Researcher: How does an antibody grip a small helical surface where exposed tryptophans sit among charges of both signs? The target is a helix-turn-helix domain protein from Microbacterium.

Target: MTITATGEHALLTIDEVATELRRTPASVRWLIQDGQLKSGKLGGRRLIRRSDLNAWIEAAFAEAG

Starting antibody Fv: VH: QVQLVQSGAEVKKPGSSVKVSCKASGGSINKFKVSWVRQAPGQGLEWMGWINRRIDRTNYAQKFQGRVIITADESSNTAYMELNSLKSEDTAVYYCAKEVLIYDSSDILNPESLPPIWGQGTMVTVSS VL: DIVLTQTPLSLPVSLGDQASISCRSSQSLLHDNGNTYLHWYLQKPGQSPKLLIYKVSNRASGVPDRFSGSGSGTDFTLKISRVEAEDLGVYFCSQNVQGAPRTFGAGTKLELK

The predicted pose of the binder on its target:
């Protein structure tokens, strides 16, 4: 887990994202499959950048209105 | 509220290309997924692909791979679909649609997404 | 690609009839997250498609309760308890269980006898 100077993790696992969003890991996998949440592989692990998670959250709130 | 307004009808010759625009208002094009779907006269719906600028991804239906280019321009808040090497069977109404986030309905911590929003459609006629 | 097969392709009715439209999928539409990604749209003449039902049985905002959806796995049904004139048009099922590709059934035209 990489921690930024602000104390937030710069890279998150699917499980960590699920915890933060109060969703299941399967729900997060679907978001990735549907092309909503950006992810990438690093060393064989699928990780999500904090900035990409934040952008998804902002998009979700903008959609909800 | 997001609205999608498409460019006007086009008449094209076989072998040419068409580029249909889809201008968003009430929301930024770079924050939602835009899908393109077409409907030939008297026919069903056919998904062509989508673009999501927030994550820099596009995805094309296999049938259109190599002929379709879907782009978005954040400065004009407009998505585009370009279809090349037109044939008469490409005559159709072309729709853009804002895809919505669909949360797990059993998850009380996440709100339900709003319904998808469709543009008004753009008739493209390909005739010799 | 996942193929959706709708039956019937044309459904003549009288106003007030119950109508039933079937959609069968070539693969299960149940995702590991517990959701089933089968949706129904209505396209009235000269209009864009509009969402009626999402995730099998959830009515979209403003959709009357005479519309109901059911099914699981690969077999799904849309029912209209009492057809009204405003319900006429073409009904499509659609799926996005893996996100992309999204696919549609061929449509069922609900029309007066």
């Amino acid at each position: 887990m990489t921690i930024t100077a602000t104390g937030e993790h710069a890279l998150l696992t699917i499980d960590e994202v699920a915890t933060e969003l109060r969703r299941t890991p399967a729900s997060v996998r679907w978001l990735i499959q549907d092309g909503q949440l950006k992810s990438g592989k690093l060393g064989g692990r699928r990780l999500i950048r904090r900035s990409d998670l934040n952008a998804w959250i902002e998009a979700a709130f903008a959609e909800a209105g | 509220q997001v609205q999608l307004v498409q460019s006007g009808a086009e008449v094209k010759k076989p072998g040419s290309s068409v580029k249909v625009s889809c201008k968003a208002s009430g929301g930024s094009i770079n924050k939602f997924k835009v899908s393109w779907v077409r409907q030939a006269p008297g026919q069903g719906l056919e998904w062509m692909g989508w673009i999501n600028r927030r994550i820099d991804r596009t995805n094309y239906a296999q049938k259109f791979q190599g002929r379709v280019i879907i782009t978005a321009d954040e400065s004009s808040n407009t998505a585009y679909m370009e279809l090349n090497s037109l044939k008469s069977e490409d005559t159709a109404v072309y729709y853009c649609a804002k895809e919505v986030l669909i949360y797990d309905s059993s998850d009380i911590l996440n709100p339900e997404s709003l319904p998808p929003i469709w543009g008004q459609g753009t008739m493209v006629t390909v005739s010799s | 690609d996942i193929v959706l097969t709708q039956t019937p392709l044309s459904l003549p009715v009288s106003l007030g009839d119950q109508a039933s439209i079937s959609c069968r999928s070539s693969q299960s539409l149940l995702h590991d997250n517990g959701n089933t990604y089968l949706h129904w749209y209505l396209q009235k003449p000269g209009q864009s498609p509009k969402l009626l039902i999402y995730k099998v049985s959830n009515r979209a905002s403003g959709v009357p309760d005479r519309f109901s959806g059911s099914g699981s796995g690969t077999d799904f049904t849309l029912k209209i308890s009492r057809v009204e004139a405003e319900d006429l048009g073409v009904y499509f099922c659609s799926q996005n269980v893996q996100g992309a590709p999204r696919t549609f059934g061929a449509g069922t035209k609900l029309e007066l006898k």

Modeller: It must cover greasy patches without stranding charges. Every structure and outcome here is computed, not measured. HC and LC mark the antibody's heavy and light chains, each numbered sequentially; unmarked residues are the target's.

Researcher: The first trial puts leucine in place of HC Ile55, aspartate in place of HC Leu101 and lysine in place of HC Ser113. Ile55 rests on Gly35 and Lys38, Leu101 on Gln36, Ala60 and Glu63, and Ser113 on nothing consistently. How would binding shift?

Modeller: It would likely weaken greatly, with no reliable pose, so the start remains the running best. Aspartate beside Glu63 may be repelled.

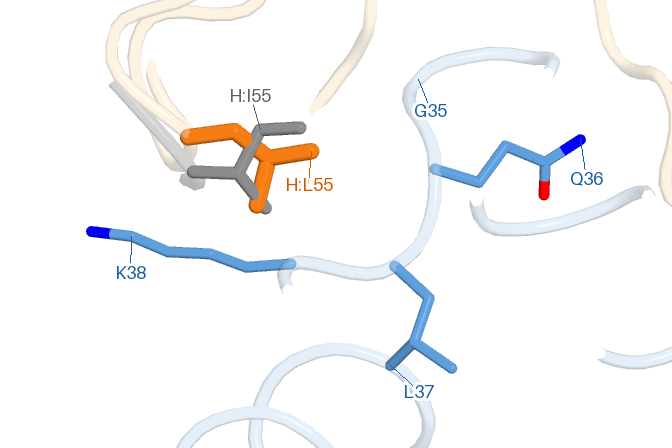
Leucine in place of HC Ile55 near Gly35 and Lys38, with old side chain gray, new orange and target blue. Only one of the repeated predictions is pictured each time, with dashes for its possible hydrogen bonds; the text counts only contacts that most of the models share.

Researcher: Next come valine in place of HC Arg54, tyrosine in place of HC Asp107 and serine in place of LC Gln98. The arginine hydrogen-bonds to Gln36's backbone and lies against Trp56 and Ala59; the others only graze the target. Can you tell how binding shifts?

Modeller: Downward, by prediction, and the pose is uncertain. Valine cannot supply arginine's side-chain hydrogen bond, which may contribute.

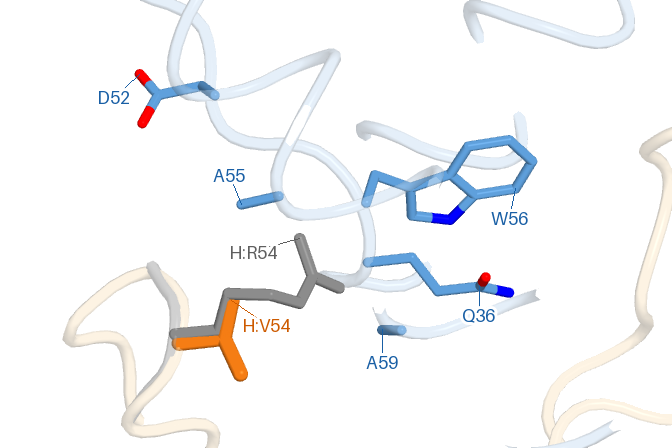
Valine in place of HC Arg54, near Gln36, Trp56 and Ala59.

Researcher: Say we engineer arginine in place of HC Lys31, alanine in place of HC Leu109 and threonine in place of HC Ser113. The first two brush Ala59 and Arg22 respectively. Gain, loss or no real change?

Modeller: No real change is expected. Arginine still brushes Ala59 and the others make no lasting contact, so little seems at stake.

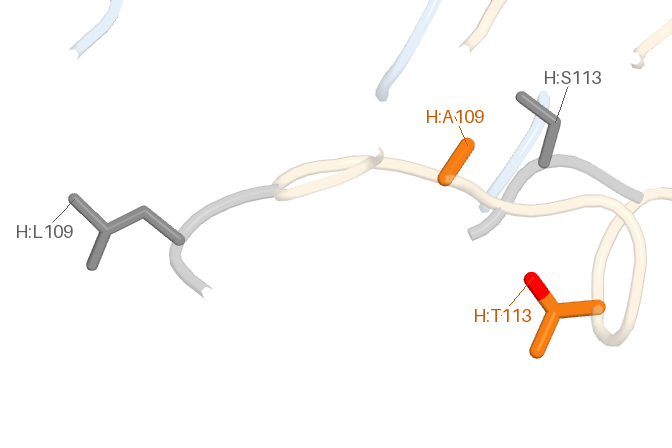
Alanine in place of HC Leu109 and threonine in place of HC Ser113, with no target residue close enough to draw.

Researcher: How would binding respond to valine in place of HC Ile55, aspartate in place of LC Asn33 and proline in place of LC Ala100? The asparagine sits against Ala26 and Ser27, and the alanine skims Gln33.

Modeller: It would probably strengthen, making this the running best. Valine meets Leu37 and Lys38, aspartate keeps asparagine's contacts, and proline stays peripheral. HC Asp56 gains a salt bridge to Lys38, and HC Arg57 a hydrogen bond to Ile32's backbone. The smaller valine may let that loop settle closer, though no mutation is isolated.

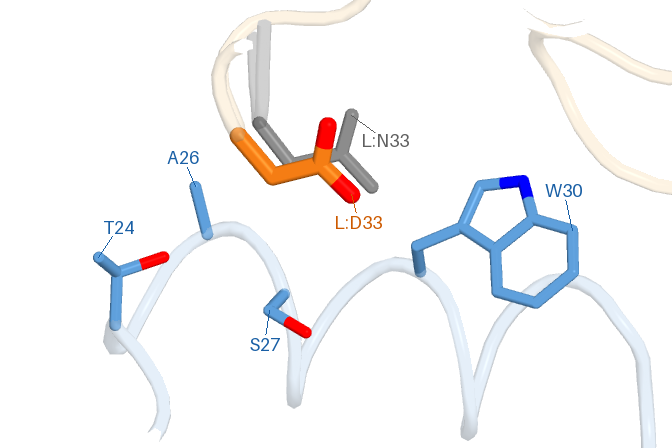
Aspartate in place of LC Asn33, near Ala26, Ser27 and Trp30.

Researcher: Consider phenylalanine in place of HC Lys31, glutamine in place of HC Leu114 and leucine in place of LC His31. Leu114 now touches Glu63 and Ala64, and the histidine lies on Trp30. Which way does binding go?

Modeller: Sharply downward, the prediction says. Leucine keeps Trp30 and phenylalanine only skims Ala59, but glutamine hardly reaches Glu63, and LC Gln98 loses a hydrogen bond to Gln33. Both losses could matter.

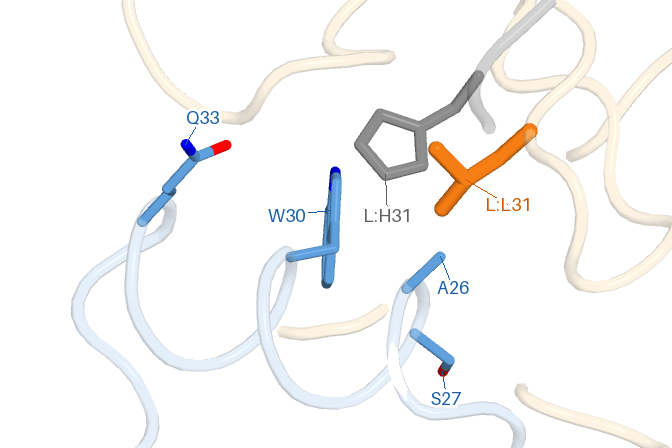
Leucine in place of LC His31, near Trp30 and Gln33.

Researcher: Suppose we put asparagine in place of HC Arg54, threonine in place of HC Leu101 and leucine in place of LC Asn96. All three hydrogen-bond to the target: Arg54 to Gln36, Leu101 to Gln36 and Glu63, Asn96 to Trp30. Gain or loss?

Modeller: A large predicted loss, without a dependable pose. The shorter HC side chains probably cover less of the surface around Ala59.

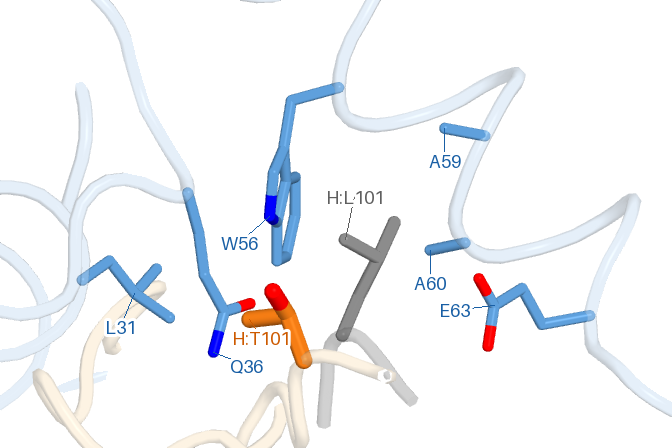
Threonine in place of HC Leu101, overlaid on the earlier pose near Gln36, Ala60 and Glu63.

Researcher: What would follow from aspartate in place of HC Glu99, serine in place of HC Leu109 and tryptophan in place of LC Tyr37? Glu99 sits near the like-charged Asp34, Leu109 now contacts Leu21, and Tyr37 contacts Trp30.

Modeller: Binding would likely weaken severely, and no trustworthy pose emerges. Serine may forfeit the new hydrophobic contact, or tryptophan may crowd Trp30.

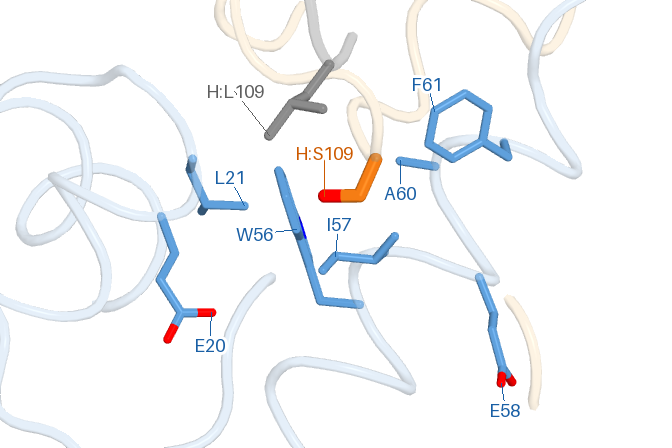
Serine in place of HC Leu109, overlaid on the earlier pose near Leu21 and Trp56.

Researcher: Take alanine in place of HC Lys98, methionine in place of LC Asp33 and valine in place of LC Tyr37. The lysine pairs with Glu63; the others touch Ala26, Ser27 and Trp30. Does binding shift?

Modeller: It is predicted to fall steeply, again with the pose unresolved. Alanine cannot form the salt bridge, and valine may fall short of Trp30.

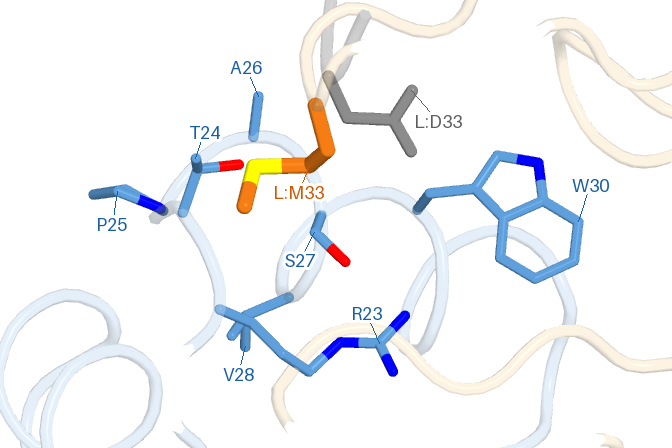
Methionine in place of LC Asp33, overlaid on the earlier pose near Ala26, Ser27 and Trp30.

Researcher: Say we introduce phenylalanine in place of HC Leu109, methionine in place of HC Pro116 and lysine in place of LC Tyr37. Leu109 touches Leu21, Tyr37 touches Trp30, and the proline has no regular partner. Gain, loss or neither?

Modeller: A predicted gain, and the new running best. Phenylalanine spans Leu21 and Arg23, while methionine stays clear. Lysine lies on Trp30, joined by LC Asp33 and LC Asn96. HC Glu99 no longer crowds Asp34, although some Glu63 contacts go. Both new pairings set a cation near an aromatic ring, which may help.

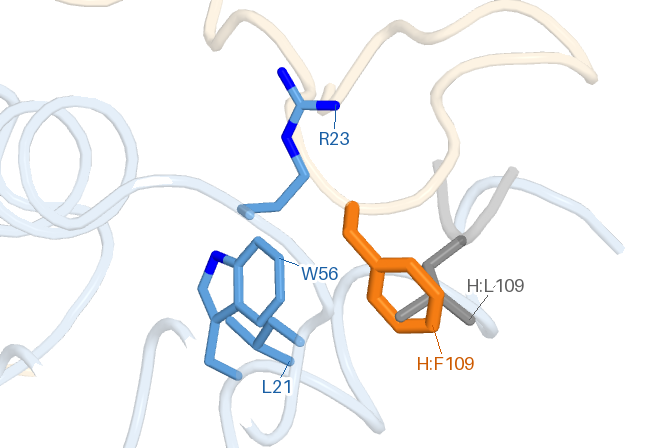
Phenylalanine in place of HC Leu109, near Leu21, Arg23 and Trp56.

Researcher: How would binding move with glycine in place of HC Asn52, arginine in place of HC Tyr103 and proline in place of HC Asn110? Asn52 hydrogen-bonds to Gly35's backbone, Tyr103 to those of Ala60 and Ala64, and Asn110 touches Arg23.

Modeller: It would probably not shift, so the running best stands. Those hydrogen bonds disappear, but proline finds Leu31 and HC Lys33 reaches Gly35, perhaps compensating.

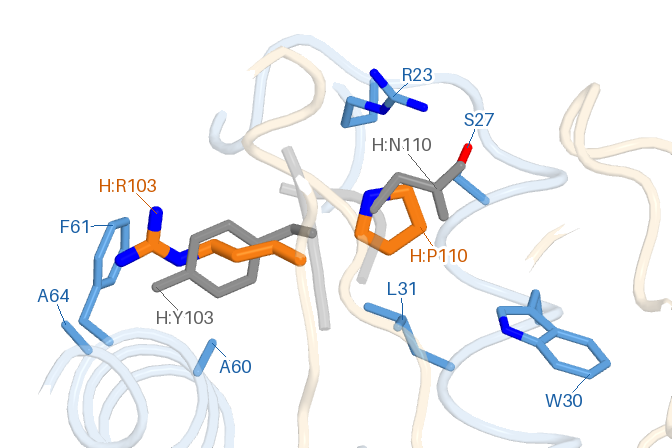
Arginine in place of HC Tyr103 and proline in place of HC Asn110, near Leu31, Ala60 and Ala64.

Researcher: Another trial has glutamate in place of HC Asp56, alanine in place of HC Asp107 and phenylalanine in place of HC Ile108. The aspartates pair with Lys38 and Arg23 respectively; isoleucine touches Phe61. Any shift?

Modeller: Essentially none is predicted. Glutamate preserves the Lys38 bridge, while the other two lose contact, suggesting that their interactions contribute little.

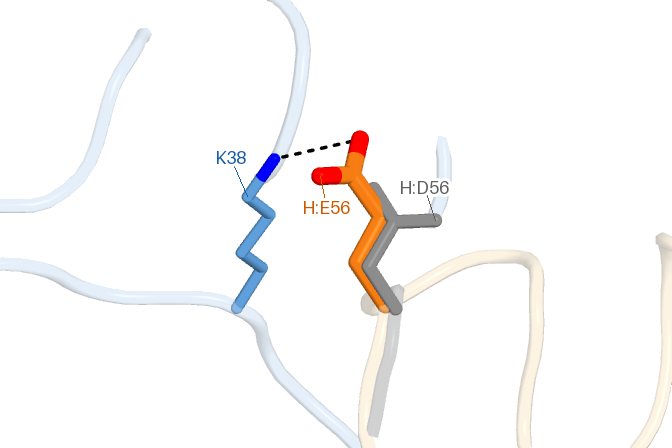
Glutamate in place of HC Asp56, beside Lys38.

Researcher: Suppose arginine in place of HC Tyr103 returns, with leucine in place of LC Gln98 and lysine in place of LC Gly99. Gln98 hydrogen-bonds to Gln33, and the glycine skims Trp30, Gln33 and Asp34. Gain or loss?

Modeller: An expected loss. Arginine bonds to the backbone of Ala60, Phe61 and Glu63, but the Gln33 bond and HC Lys98's salt bridge vanish. Since this arginine appeared in a neutral trial, the LC mutations are the likelier cause.

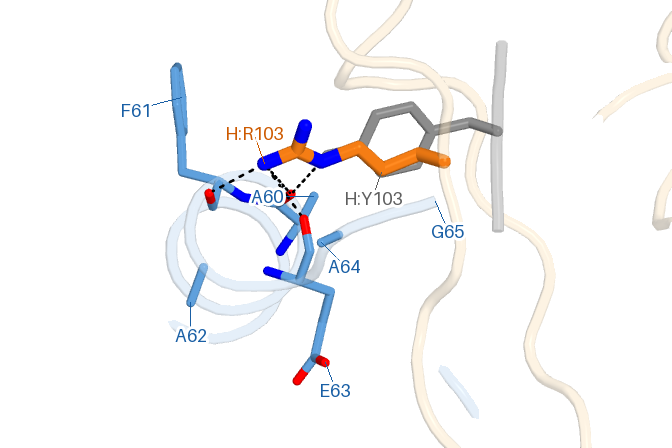
Arginine in place of HC Tyr103, near Ala60, Phe61 and Glu63.

Researcher: What would isoleucine in place of HC Val55, glutamate in place of HC Val100 and tyrosine in place of LC Lys37 do? The old residues contact, in order, Leu37 and Lys38, Glu63, and Trp30.

Modeller: Binding would likely weaken greatly. Glutamate lies against Glu63, plausibly repelling it. Tyrosine keeps Trp30, but isoleucine trades Leu37 for Gly35 and HC Arg57 loses its Ile32 bond, so the reversions may share the cost.

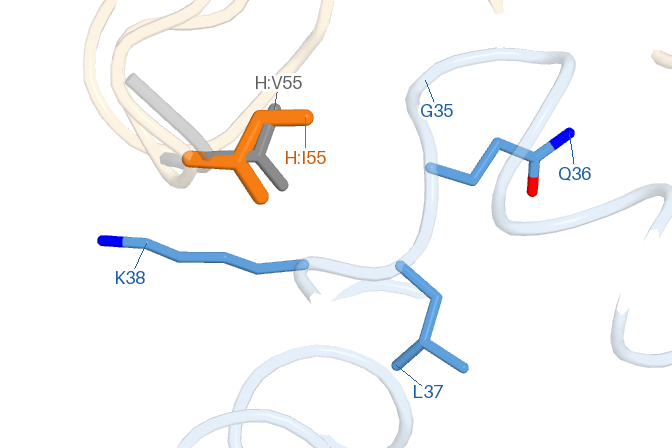
Isoleucine in place of HC Val55, near Gly35, Leu37 and Lys38.

Researcher: Consider lysine in place of HC Trp50, phenylalanine in place of HC Leu101 and asparagine in place of HC Asp107. Trp50 covers Gly35, Leu101 spans Gln36, Ala59, Ala60 and Glu63, and Asp107 pairs with Arg23. Which direction?

Modeller: Downward, as modelled. Lysine bridges to Asp34 and phenylalanine adds Trp56, while asparagine disengages and several neighbouring contacts lapse. The gains do not explain the result; lost tryptophan packing or phenylalanine's bulk might.

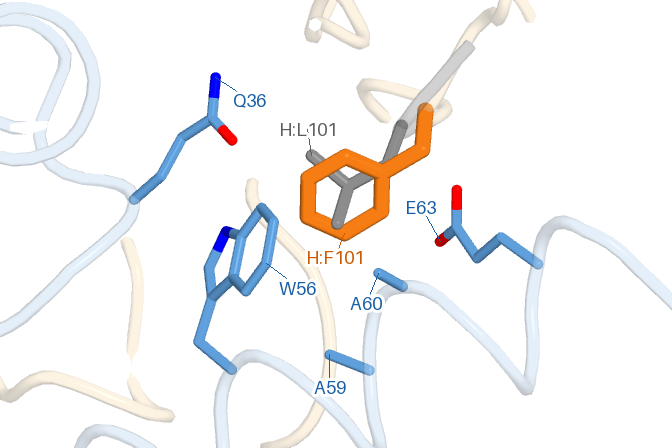
Phenylalanine in place of HC Leu101, near Gln36, Trp56 and Glu63.

Researcher: Say we place serine in place of HC Asn110, serine in place of HC Glu112 and arginine in place of LC Asn96. Asn110 touches Arg23, Glu112 grazes Trp30 and Gln36, and Asn96 rests on Trp30. Gain, loss or neither?

Modeller: A large predicted loss. Arginine keeps Trp30 and bridges to Asp34, but the serines make little contact, and HC Val55, HC Val100 and HC Leu101 each lose a partner. The long arginine may unseat the interface.

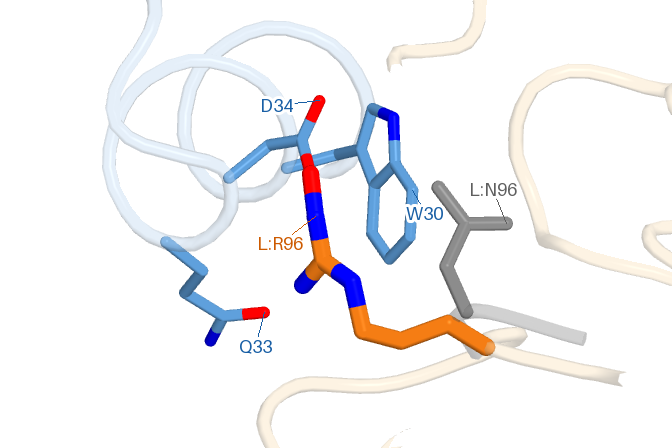
Arginine in place of LC Asn96, near Trp30, Gln33 and Asp34.

Researcher: Which design comes out best overall?

Modeller: The one carrying HC Val55, Phe109 and Met116 with LC Asp33, Lys37 and Pro100. It is predicted to bind far better than the start, with moderate confidence in its interface.

Final design: VH: QVQLVQSGAEVKKPGSSVKVSCKASGGSINKFKVSWVRQAPGQGLEWMGWINRRVDRTNYAQKFQGRVIITADESSNTAYMELNSLKSEDTAVYYCAKEVLIYDSSDIFNPESLPMIWGQGTMVTVSS VL: DIVLTQTPLSLPVSLGDQASISCRSSQSLLHDDGNTKLHWYLQKPGQSPKLLIYKVSNRASGVPDRFSGSGSGTDFTLKISRVEAEDLGVYFCSQNVQGPPRTFGAGTKLELK

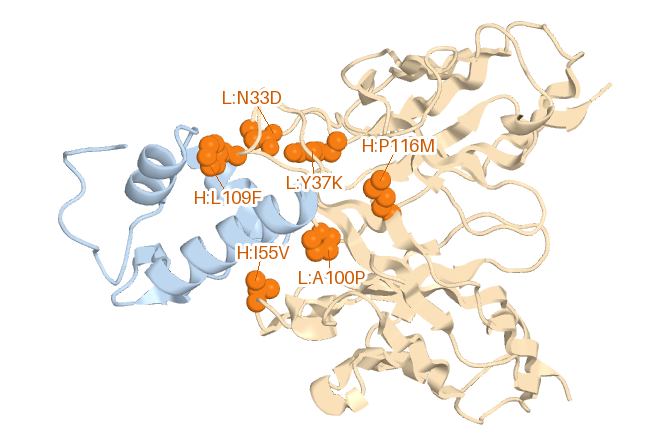
The final complex, target pale blue and antibody pale orange, with changed side chains as orange spheres.

Researcher: What does this target want from a binder?

Modeller: The predictions favor surrounding Trp30 with LC His31, Asp33, Lys37 and Asn96, and meeting Asp34 and Glu63 with HC Lys33 and HC Lys98. Lys38 suits an acid at HC 56, and the backbone at Ile32 and Gln36 suits the hydrogen-bond donors HC Arg57 and HC Arg54. Favored packing uses a small branched residue at HC 55, leucine at HC 101 and an aromatic at HC 109.

They argue against acids beside Glu63, shortening HC Arg54, and disturbing established packing for another salt bridge to Asp34. Because the mutations came in groups, each preference remains an inference.